An isoleucine on a helix of Soj, the sporulation initiation inhibitor protein from Selenomonadaceae, sits where the first and third binding loops of a nanobody (CDR1 and CDR3) meet. The rest of the site is mostly helical, mixing hydrophobic side chains with glutamines and charged residues. Every structure and outcome here comes from a computer model, and none has been measured.

The target sequence is: MSTKIYAIANQKGGVGKTTTCHCLAAGLHAQGKKVLLIDLDPQSNLSVLCDAVTDAVNKDAVTMLELLSDKATFPDVIQPMEDYDIAPASMYLASIDSVLTDPIGRPFKLAEKITEANLRKKYDYIFIDCPPALGTLTSLAIVAADSVIIPAQADILSLQGVSQLYSTIQSARGHANKSLRIAGIVLTRFNARTKISREIHEMFLTAAKQMNTAVFKTQIREGTAIKETQASGENIFKAASNSNVAQDYKALTKEIFFPKEA

The starting nanobody is: DVQLVESGGGLVQPGGSLRLSCAASGDISSFSATGWYRQAPGKQRELVATILSNGFAFYADSVKGRFTISRDNAKNTVYLQMNSLRPEDTAVYYCNALEQGSSTDTYRYWGQGTLVTVSS

Folding the sequences together gives this model.
């Protein structure tokens, strides 16, 4: 089957984008799938979580910056890990507009690099971790992707962020990637105990229908398992296998990628 | 301290139109979301329409295409234009506003409601 490329995106930080990216990749690996992670966030949180070599650790590291600058190829950037492969970020991705000076070709650069390296013949899934912004880096990701997964907290500012991302996705669909779809919204750090949380959940459900997408039934509960994962250097399914968060990401993996079995 | 006052409800024939208004005592542009809920006799309160501070509006399936939510910041008023009304739209309609506080708290405000009856 053809490789599926997912962008993990939200304008708002702290909504679980990096954790979702990492945990879904580990969940697919546990199902025997070959996964590539691409880190486009200048903060490099995914790269650090994966223990990848970045330019913060080694000034000569080859990162997504060098790839997008035409100074490297994907084979140069990709670092193999136990559970997946990773193409790490650089803090200097924050200056990407100074690097990509061709305004017509700019949004297509990542898609072109993926095609040039034949990555769609080498992996079952590719996940692109976007920065918490709607700029050039996010545009590169959604022009390259088949679908977008939107992690969001259940609050109104997060819903506003989703609506802004939706406008960006619609623009990309109209101009650069007409097959682009929204796979769904995953609610993270969810606490169903308050009336306001349930009412905001209803707003997400209603808004998602209007965006021709859905809110995933699986919600990611709050917990410490990600911190434990970082401390051990192992994925969440090994480091915290019985945690609520691990169980939730296992269920989410089944819901998104194996829906007939869920 | 924030007051929401609905008006515009009443009796209307099927196929008719009504425009509901919700006047706020404070600056309506400071709310993260404003909107309308309704509750029919013996049923749960349900979301009808919401408009976010950035102007994004969304609607329940049951009213999509017939109802339009809008906001006039100069008048501190949110409107619900209801067209092609059906007996199923009979309910008390409540104005709602959500304000994000300085912490993670979200403050919610409700109006007293206005009755809409769609009947021949």
């Amino acid at each position: 089957m053809s490789t599926k490329i997912y962008a993990i995106a939200n304008q708002k930080g702290g909504v679980g984008k990096t954790t979702t990216c990492h945990c879904l990749a580990a969940g697919l690996h546990a199902q025997g799938k070959k996964v590539l992670l691409i880190d486009l966030d200048p903060q490099s949180n995914l790269s650090v979580l994966c223990d990848a070599v970045t330019d913060a650790v080694n000034k000569d590291a080859v990162t997504m910056l060098e790839l997008l600058s035409d100074k490297a190829t994907f084979p140069d950037v990709i670092q193999p890990m136990e559970d997946y492969d990773i193409a790490p970020a650089s803090m200097y991705l924050a200056s990407i507009d100074s690097v990509l000076t061709d305004p017509i070709g700019r949004p297509f650069k990542l898609a072109e690099k993926i095609t040039e390296a034949n990555l769609r013949k080498k992996y079952d899934y590719i996940f692109i971790d976007c920065p918490p912004a709607l700029g050039t880096l996010t545009s590169l990701a959604i022009v390259a992707a088949d679908s977008v997964i939107i992690p969001a907290q259940a609050d109104i500012l997060s819903l506003q962020g989703v609506s802004q991302l939706y406008s960006t996705i619609q623009s990309a669909r109209g101009h650069a990637n007409k097959s682009l779809r929204i796979a769904g919204i995953v609610l993270t750090r969810f606490n169903a105990r308050t009336k306001i949380s349930r009412e905001i959940h209803e707003m997400f459900l209603t808004a998602a229908k209007q965006m021709n997408t859905a809110v995933f039934k699986t919600q990611i509960r709050e917990g410490t398992a990600i911190k434990e994962t970082q401390a051990s250097g192992e994925n969440i399914f090994k480091a915290a296998s019985n945690s609520n968060v691990a169980q939730d990401y296992k269920a989410l993996t089944k819901e998104i990628f194996f829906p007939k079995e869920a | 301290d924030v007051q929401l006052v609905e008006s515009g409800g009443g009796l209307v024939q099927p196929g008719g139109s009504l425009r509901l208004s919700c006047a706020a005592s404070g600056d309506i542009s400071s709310f993260s979301a404003t909107g309308w809920y309704r509750q029919a006799p013996g049923k749960q309160r349900e979301l009808v329409a919401t408009i976010l501070s950035n102007g994004f509006a969304f609607y329940a399936d049951s009213v999509k295409g017939r109802f339009t939510i809008s906001r006039d910041n100069a008048k501190n008023t949110v409107y619900l234009q209801m067209n092609s009304l059906r007996p199923e739209d009979t309910a008390v309609y409540y104005c709602n506003a959500l304000e994000q506080g300085s912490s993670t708290d979200t403050y919610r405000y409700w109006g007293q409601g206005t009755l809409v009856t769609v009947s021949s």

Numbering is sequential along each chain, not by an antibody scheme. Every residue named from 155 upward is the target's, including that isoleucine, I156, and all lower numbers are the binder's. Each mutant is made from the incumbent, the best design so far, and compared with it.

L98V with T106W, both in CDR3, is predicted to be harmful. L98 rests against I156 and M203, whereas the shorter valine only grazes I156. Position 106 trades I196 for I156 and I200, and Q100 gains a hydrogen bond to the I156 backbone. These gains may not repay the lost reach at 98, and the starting design stays.

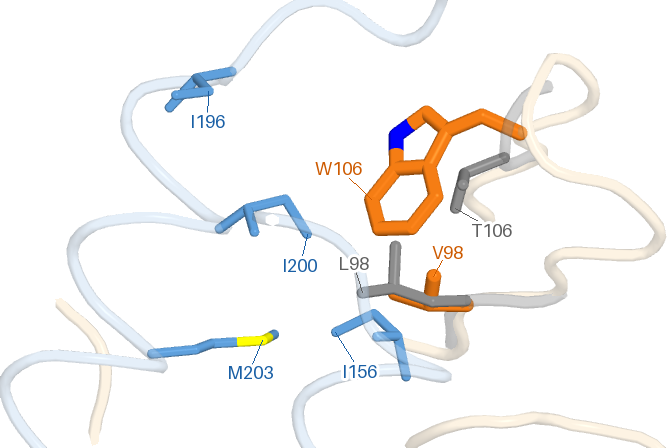
L98V and T106W beside target I156, I196, I200 and M203, with old side chains gray, new ones orange and target residues blue. In every panel, a dashed line is a polar contact in that particular model; some don't hold up in repeat predictions, and the text doesn't count them.

The mutant carrying N54Q in CDR2 and Q100I in CDR3 is less likely to bind, by the model. N54 touches Q160 and hydrogen-bonds to S163, but the longer glutamine leaves both for Q164. I100 keeps L157 and adds I156, while T50 meets M203. The lost hydrogen bond is a plausible cost, and the pair is dropped.

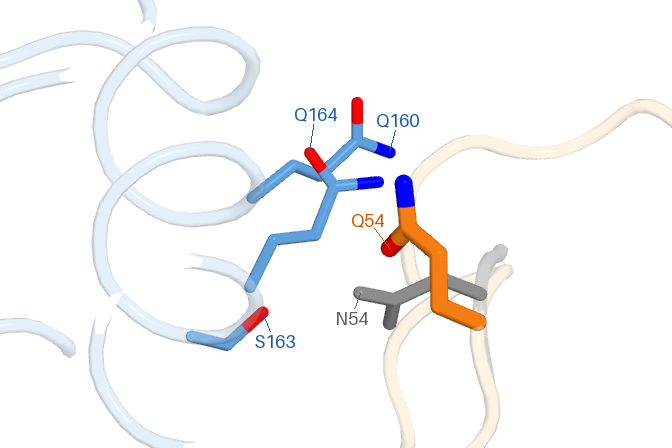
N54Q near target Q160, S163 and Q164.

S32Y and A33L, in CDR1, are computed to be strongly unfavorable. Both original residues are small and lie against I156, so enlarging them together may crowd it. The model cannot place this mutant reliably, which leaves that explanation a guess.

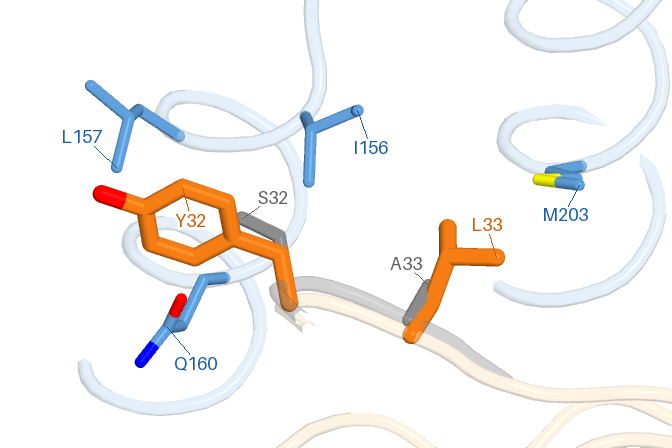
S32Y and A33L with target I156, L157, Q160 and M203.

F58N with Q100P is predicted to be very harmful, and again no trustworthy complex emerges. F58, in CDR2, spans L159, M203, T206, A207 and Q210, a largely nonpolar surface that asparagine would cover poorly. Proline, replacing a contact with L157, could also distort CDR3. Either could be responsible.

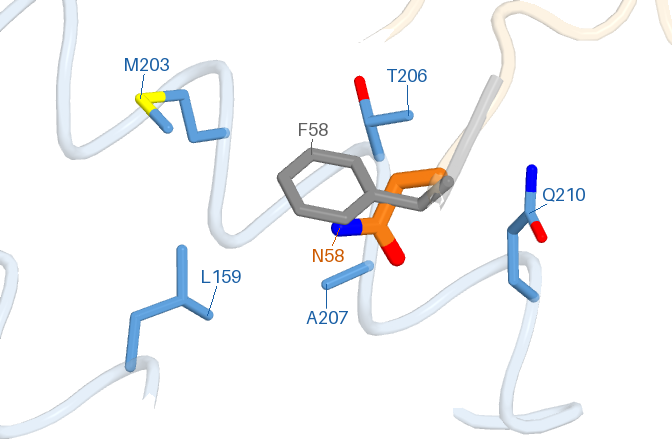
F58N among target L159, M203, T206, A207 and Q210.

L98M and D105I, in CDR3, are computed to be favorable, and this mutant becomes the incumbent. The long, flexible methionine keeps I156 and M203 and extends to I196. Q100 now lies against D155 and hydrogen-bonds to it and to the I156 backbone. Position 105 has no lasting contact as either residue, so methionine offers the more visible explanation, although an indirect effect of I105 is possible.

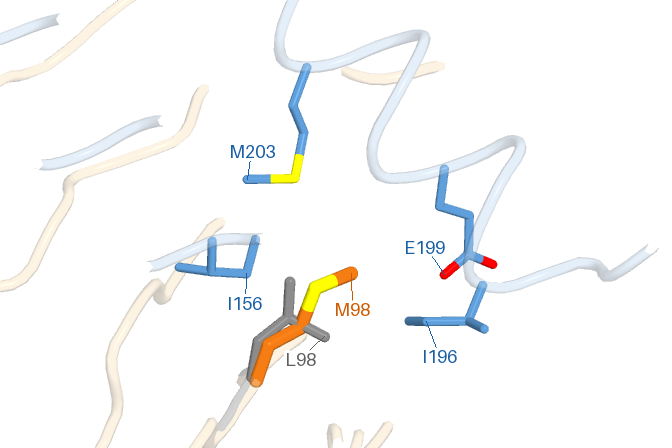
L98M with target I156, I196, E199 and M203.

Adding A57E in CDR2 and T106I in CDR3 is predicted to be helpful, and both are carried forward. Position 57 keeps its hydrogen bond to Q210, which uses the binder's backbone. I106 moves from I196 to D155 and I200, the latter a natural hydrophobic partner. Framework Y37 and CDR3 M98 pick up E199, and framework R45 forms a backbone hydrogen bond to R198. Meanwhile M98 and R108 leave I196, and F58 leaves Q210. The broader involvement of the framework may explain the gain.

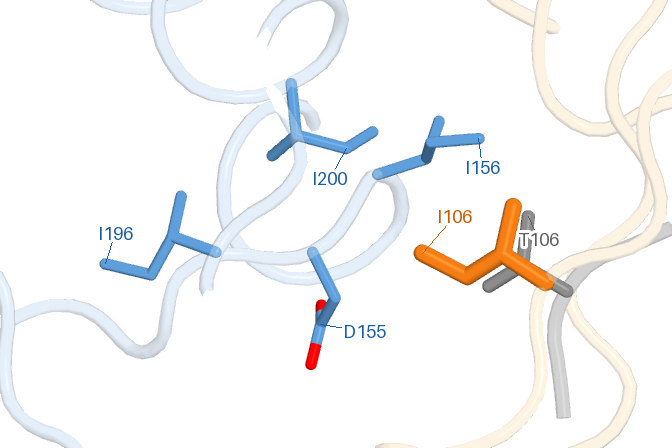
T106I with target D155, I156, I196 and I200.

S32T with F58I is predicted to be harmless, but brings no clear gain, so the incumbent stands. Threonine adds L157 to the contact with I156. Isoleucine keeps T206 and A207 but gives up L159 and M203, suggesting that an aromatic ring is not essential at 58.

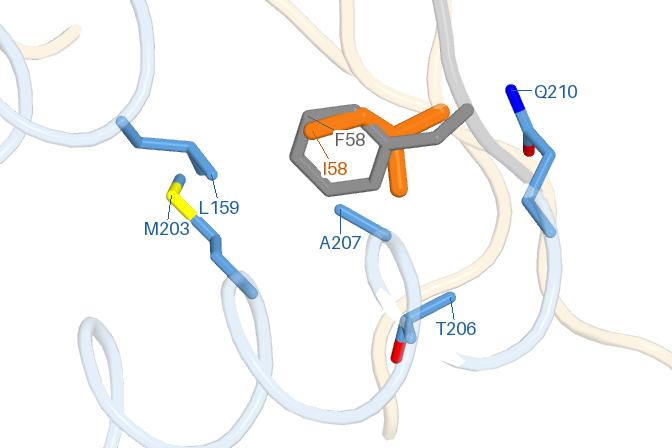
F58I opposite target L159, M203, T206, A207 and Q210.

Paired with R108G in CDR3, F58I gives a mutant that is more likely to bind, by the model, and it takes over as incumbent. I58 again holds only T206 and A207, while T50 now touches M203. Glycine gives up the arginine's hydrogen bond to S197 and salt bridge with E199. Comparison with the previous mutant hints that R108G contributes, though S32T also differs between them. The contacts do not explain why losing those bonds would help.

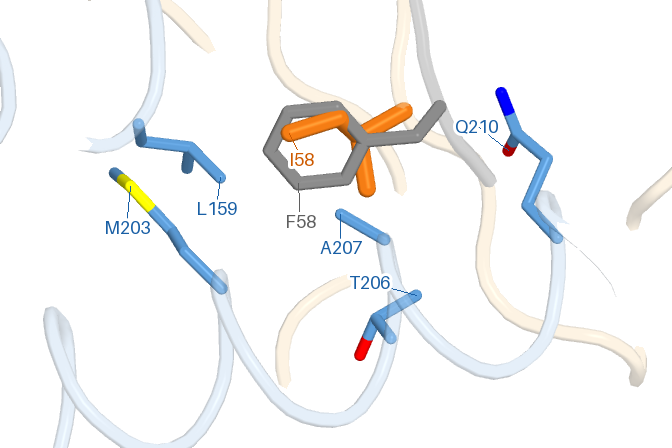
F58I, from the mutant that includes R108G, with target L159, M203, T206, A207 and Q210.

Y59T in CDR2 with I106K is computed to be unfavorable. The backbone hydrogen bond from 59 to Q210 survives, and I58 gains L159. Lysine, however, holds neither D155 nor I200, and Q100 loses its contacts with D155 and its hydrogen bond to the I156 backbone. A hydrophobic residue at 106 may steady this part of CDR3, and the incumbent keeps its isoleucine.

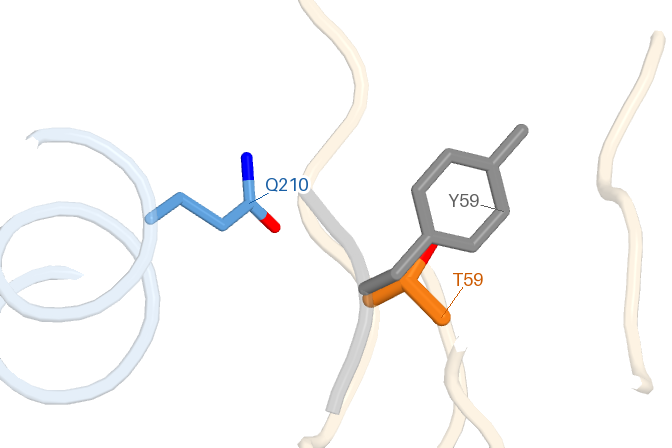
Y59T beside target Q210.

The CDR1 replacements S30R and A33L are predicted to be harmful. Position 30 makes no persistent contact before or after. Leucine at 33 keeps I156 and reaches M203, but Q100 loses its hydrogen bond to D155. Extra bulk beside I156 may disturb the neighbouring loop, and neither replacement is kept.

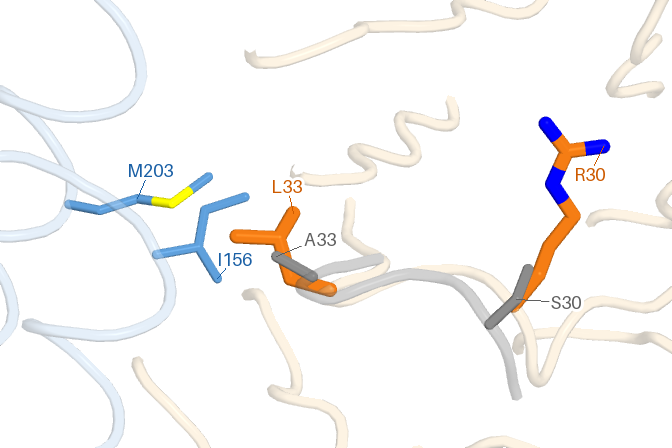
S30R and A33L, with target I156 and M203.

With L52S and I58T, both in CDR2, the nanobody is far less likely to bind, by the model, which finds no dependable placement for it. In the incumbent, L52 covers L159 and Q160, and I58 covers T206 and A207. Making both smaller and more polar probably strips away too much hydrophobic surface.

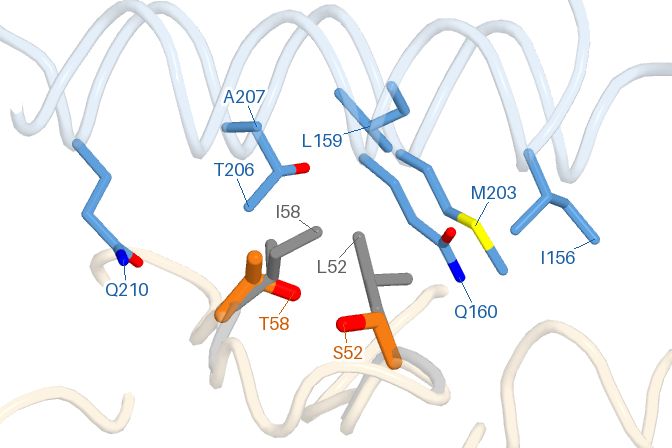
L52S and I58T laid onto the earlier design's pose, with target I156, L159, Q160, M203, T206, A207 and Q210.

L52I with N54L is computed to be unfavorable. I52 retains L159 and Q160 and adds I156, which I106 now touches as well. L54 still meets Q160, but its side chain cannot hydrogen-bond to S163. Both mutants that replace N54 lose this bond and fare worse, which suggests that it matters, although neither changes 54 alone.

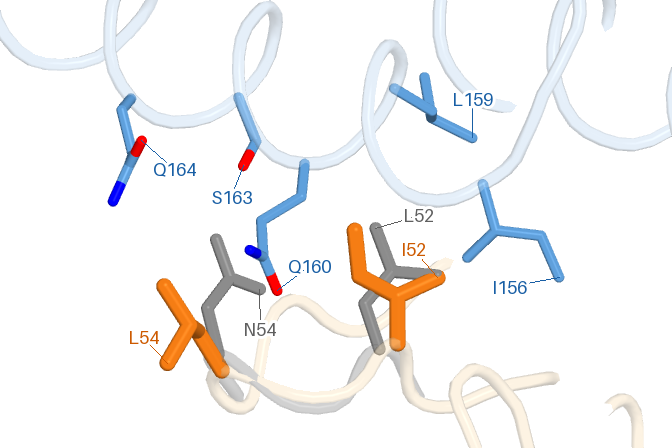
L52I and N54L with target I156, L159, Q160, S163 and Q164.

S32I and Y59L together are predicted to be harmful. I32 touches I156 as serine does, and L59 keeps the backbone hydrogen bond to Q210. The contacts offer no explanation for the decline.

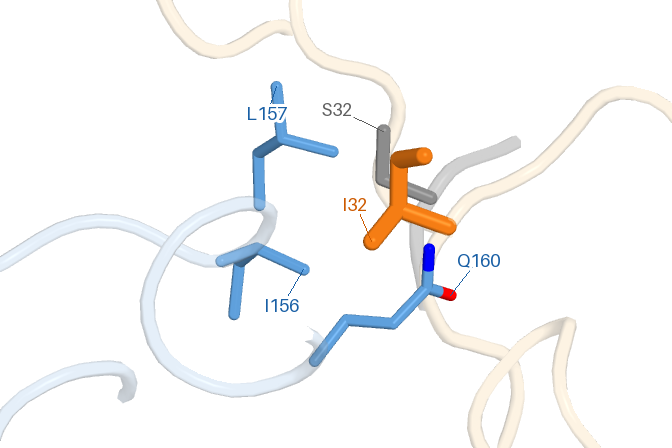
S32I with target I156, L157 and Q160.

S32F with E57L is computed to be strongly unfavorable. L57 preserves the backbone bond to Q210, and F32 touches both I156 and L157. However, A33 loses I156, L52 loses Q160, and Q100 loses its hydrogen bond to D155. The ring may wedge these partners apart, which would fit the poor result of the tyrosine mutant.

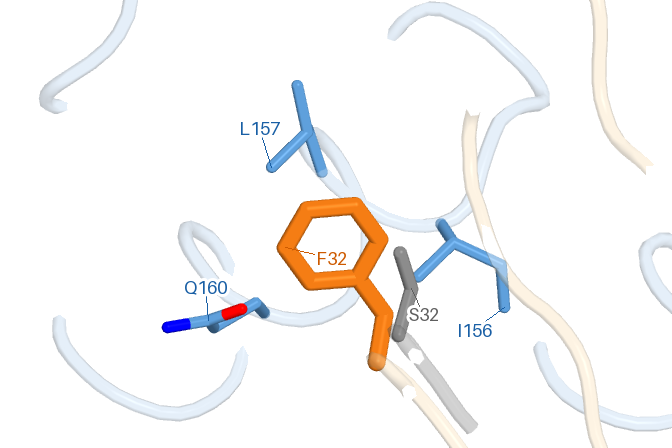
S32F with target I156, L157 and Q160.

The best design overall carries A57E, F58I, L98M, D105I, T106I and R108G. It is far more likely to bind than the starting nanobody, by the model, and its interface is predicted with confidence.

Its sequence is: DVQLVESGGGLVQPGGSLRLSCAASGDISSFSATGWYRQAPGKQRELVATILSNGFEIYADSVKGRFTISRDNAKNTVYLQMNSLRPEDTAVYYCNAMEQGSSTIIYGYWGQGTLVTVSS

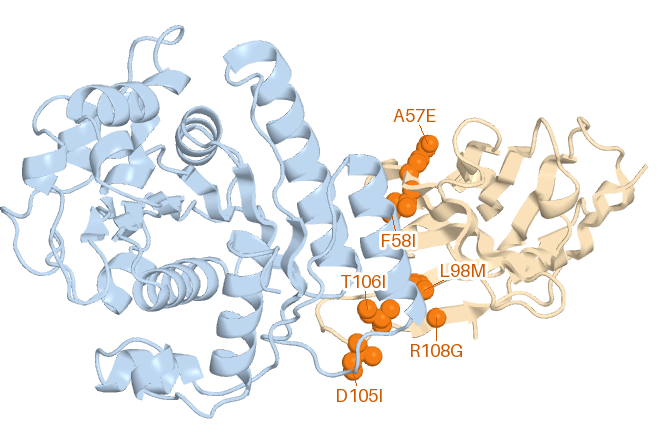
The whole final complex, with the target pale blue, the binder pale orange and side chains that differ from the start as orange spheres.

Since replacements always come in pairs, preferences at single positions remain inferences. Around the target's I156 and M203, the predictions favor small binder residues at 32 and 33 and a long hydrophobic one, such as methionine, at 98. Nearby they favor glutamine at 100, bonding to D155 and the I156 and L157 backbone, and isoleucine at 106 against I200. In CDR2 they favor hydrophobic side chains at 52 and 58, covering L159, T206 and A207, and asparagine at 54 for S163. Q210 is held by the binder's backbone at 57 and 59, though those side chains may still matter. The framework adds contacts with R198, E199 and E202 and a salt bridge from D61 to K209, while the salt bridge from 108 appears dispensable. The predictions argue against bulk at 32 or 33, shortening 98, polar residues at 52 or 58, lysine at 106, and giving up the hydrogen bond to S163.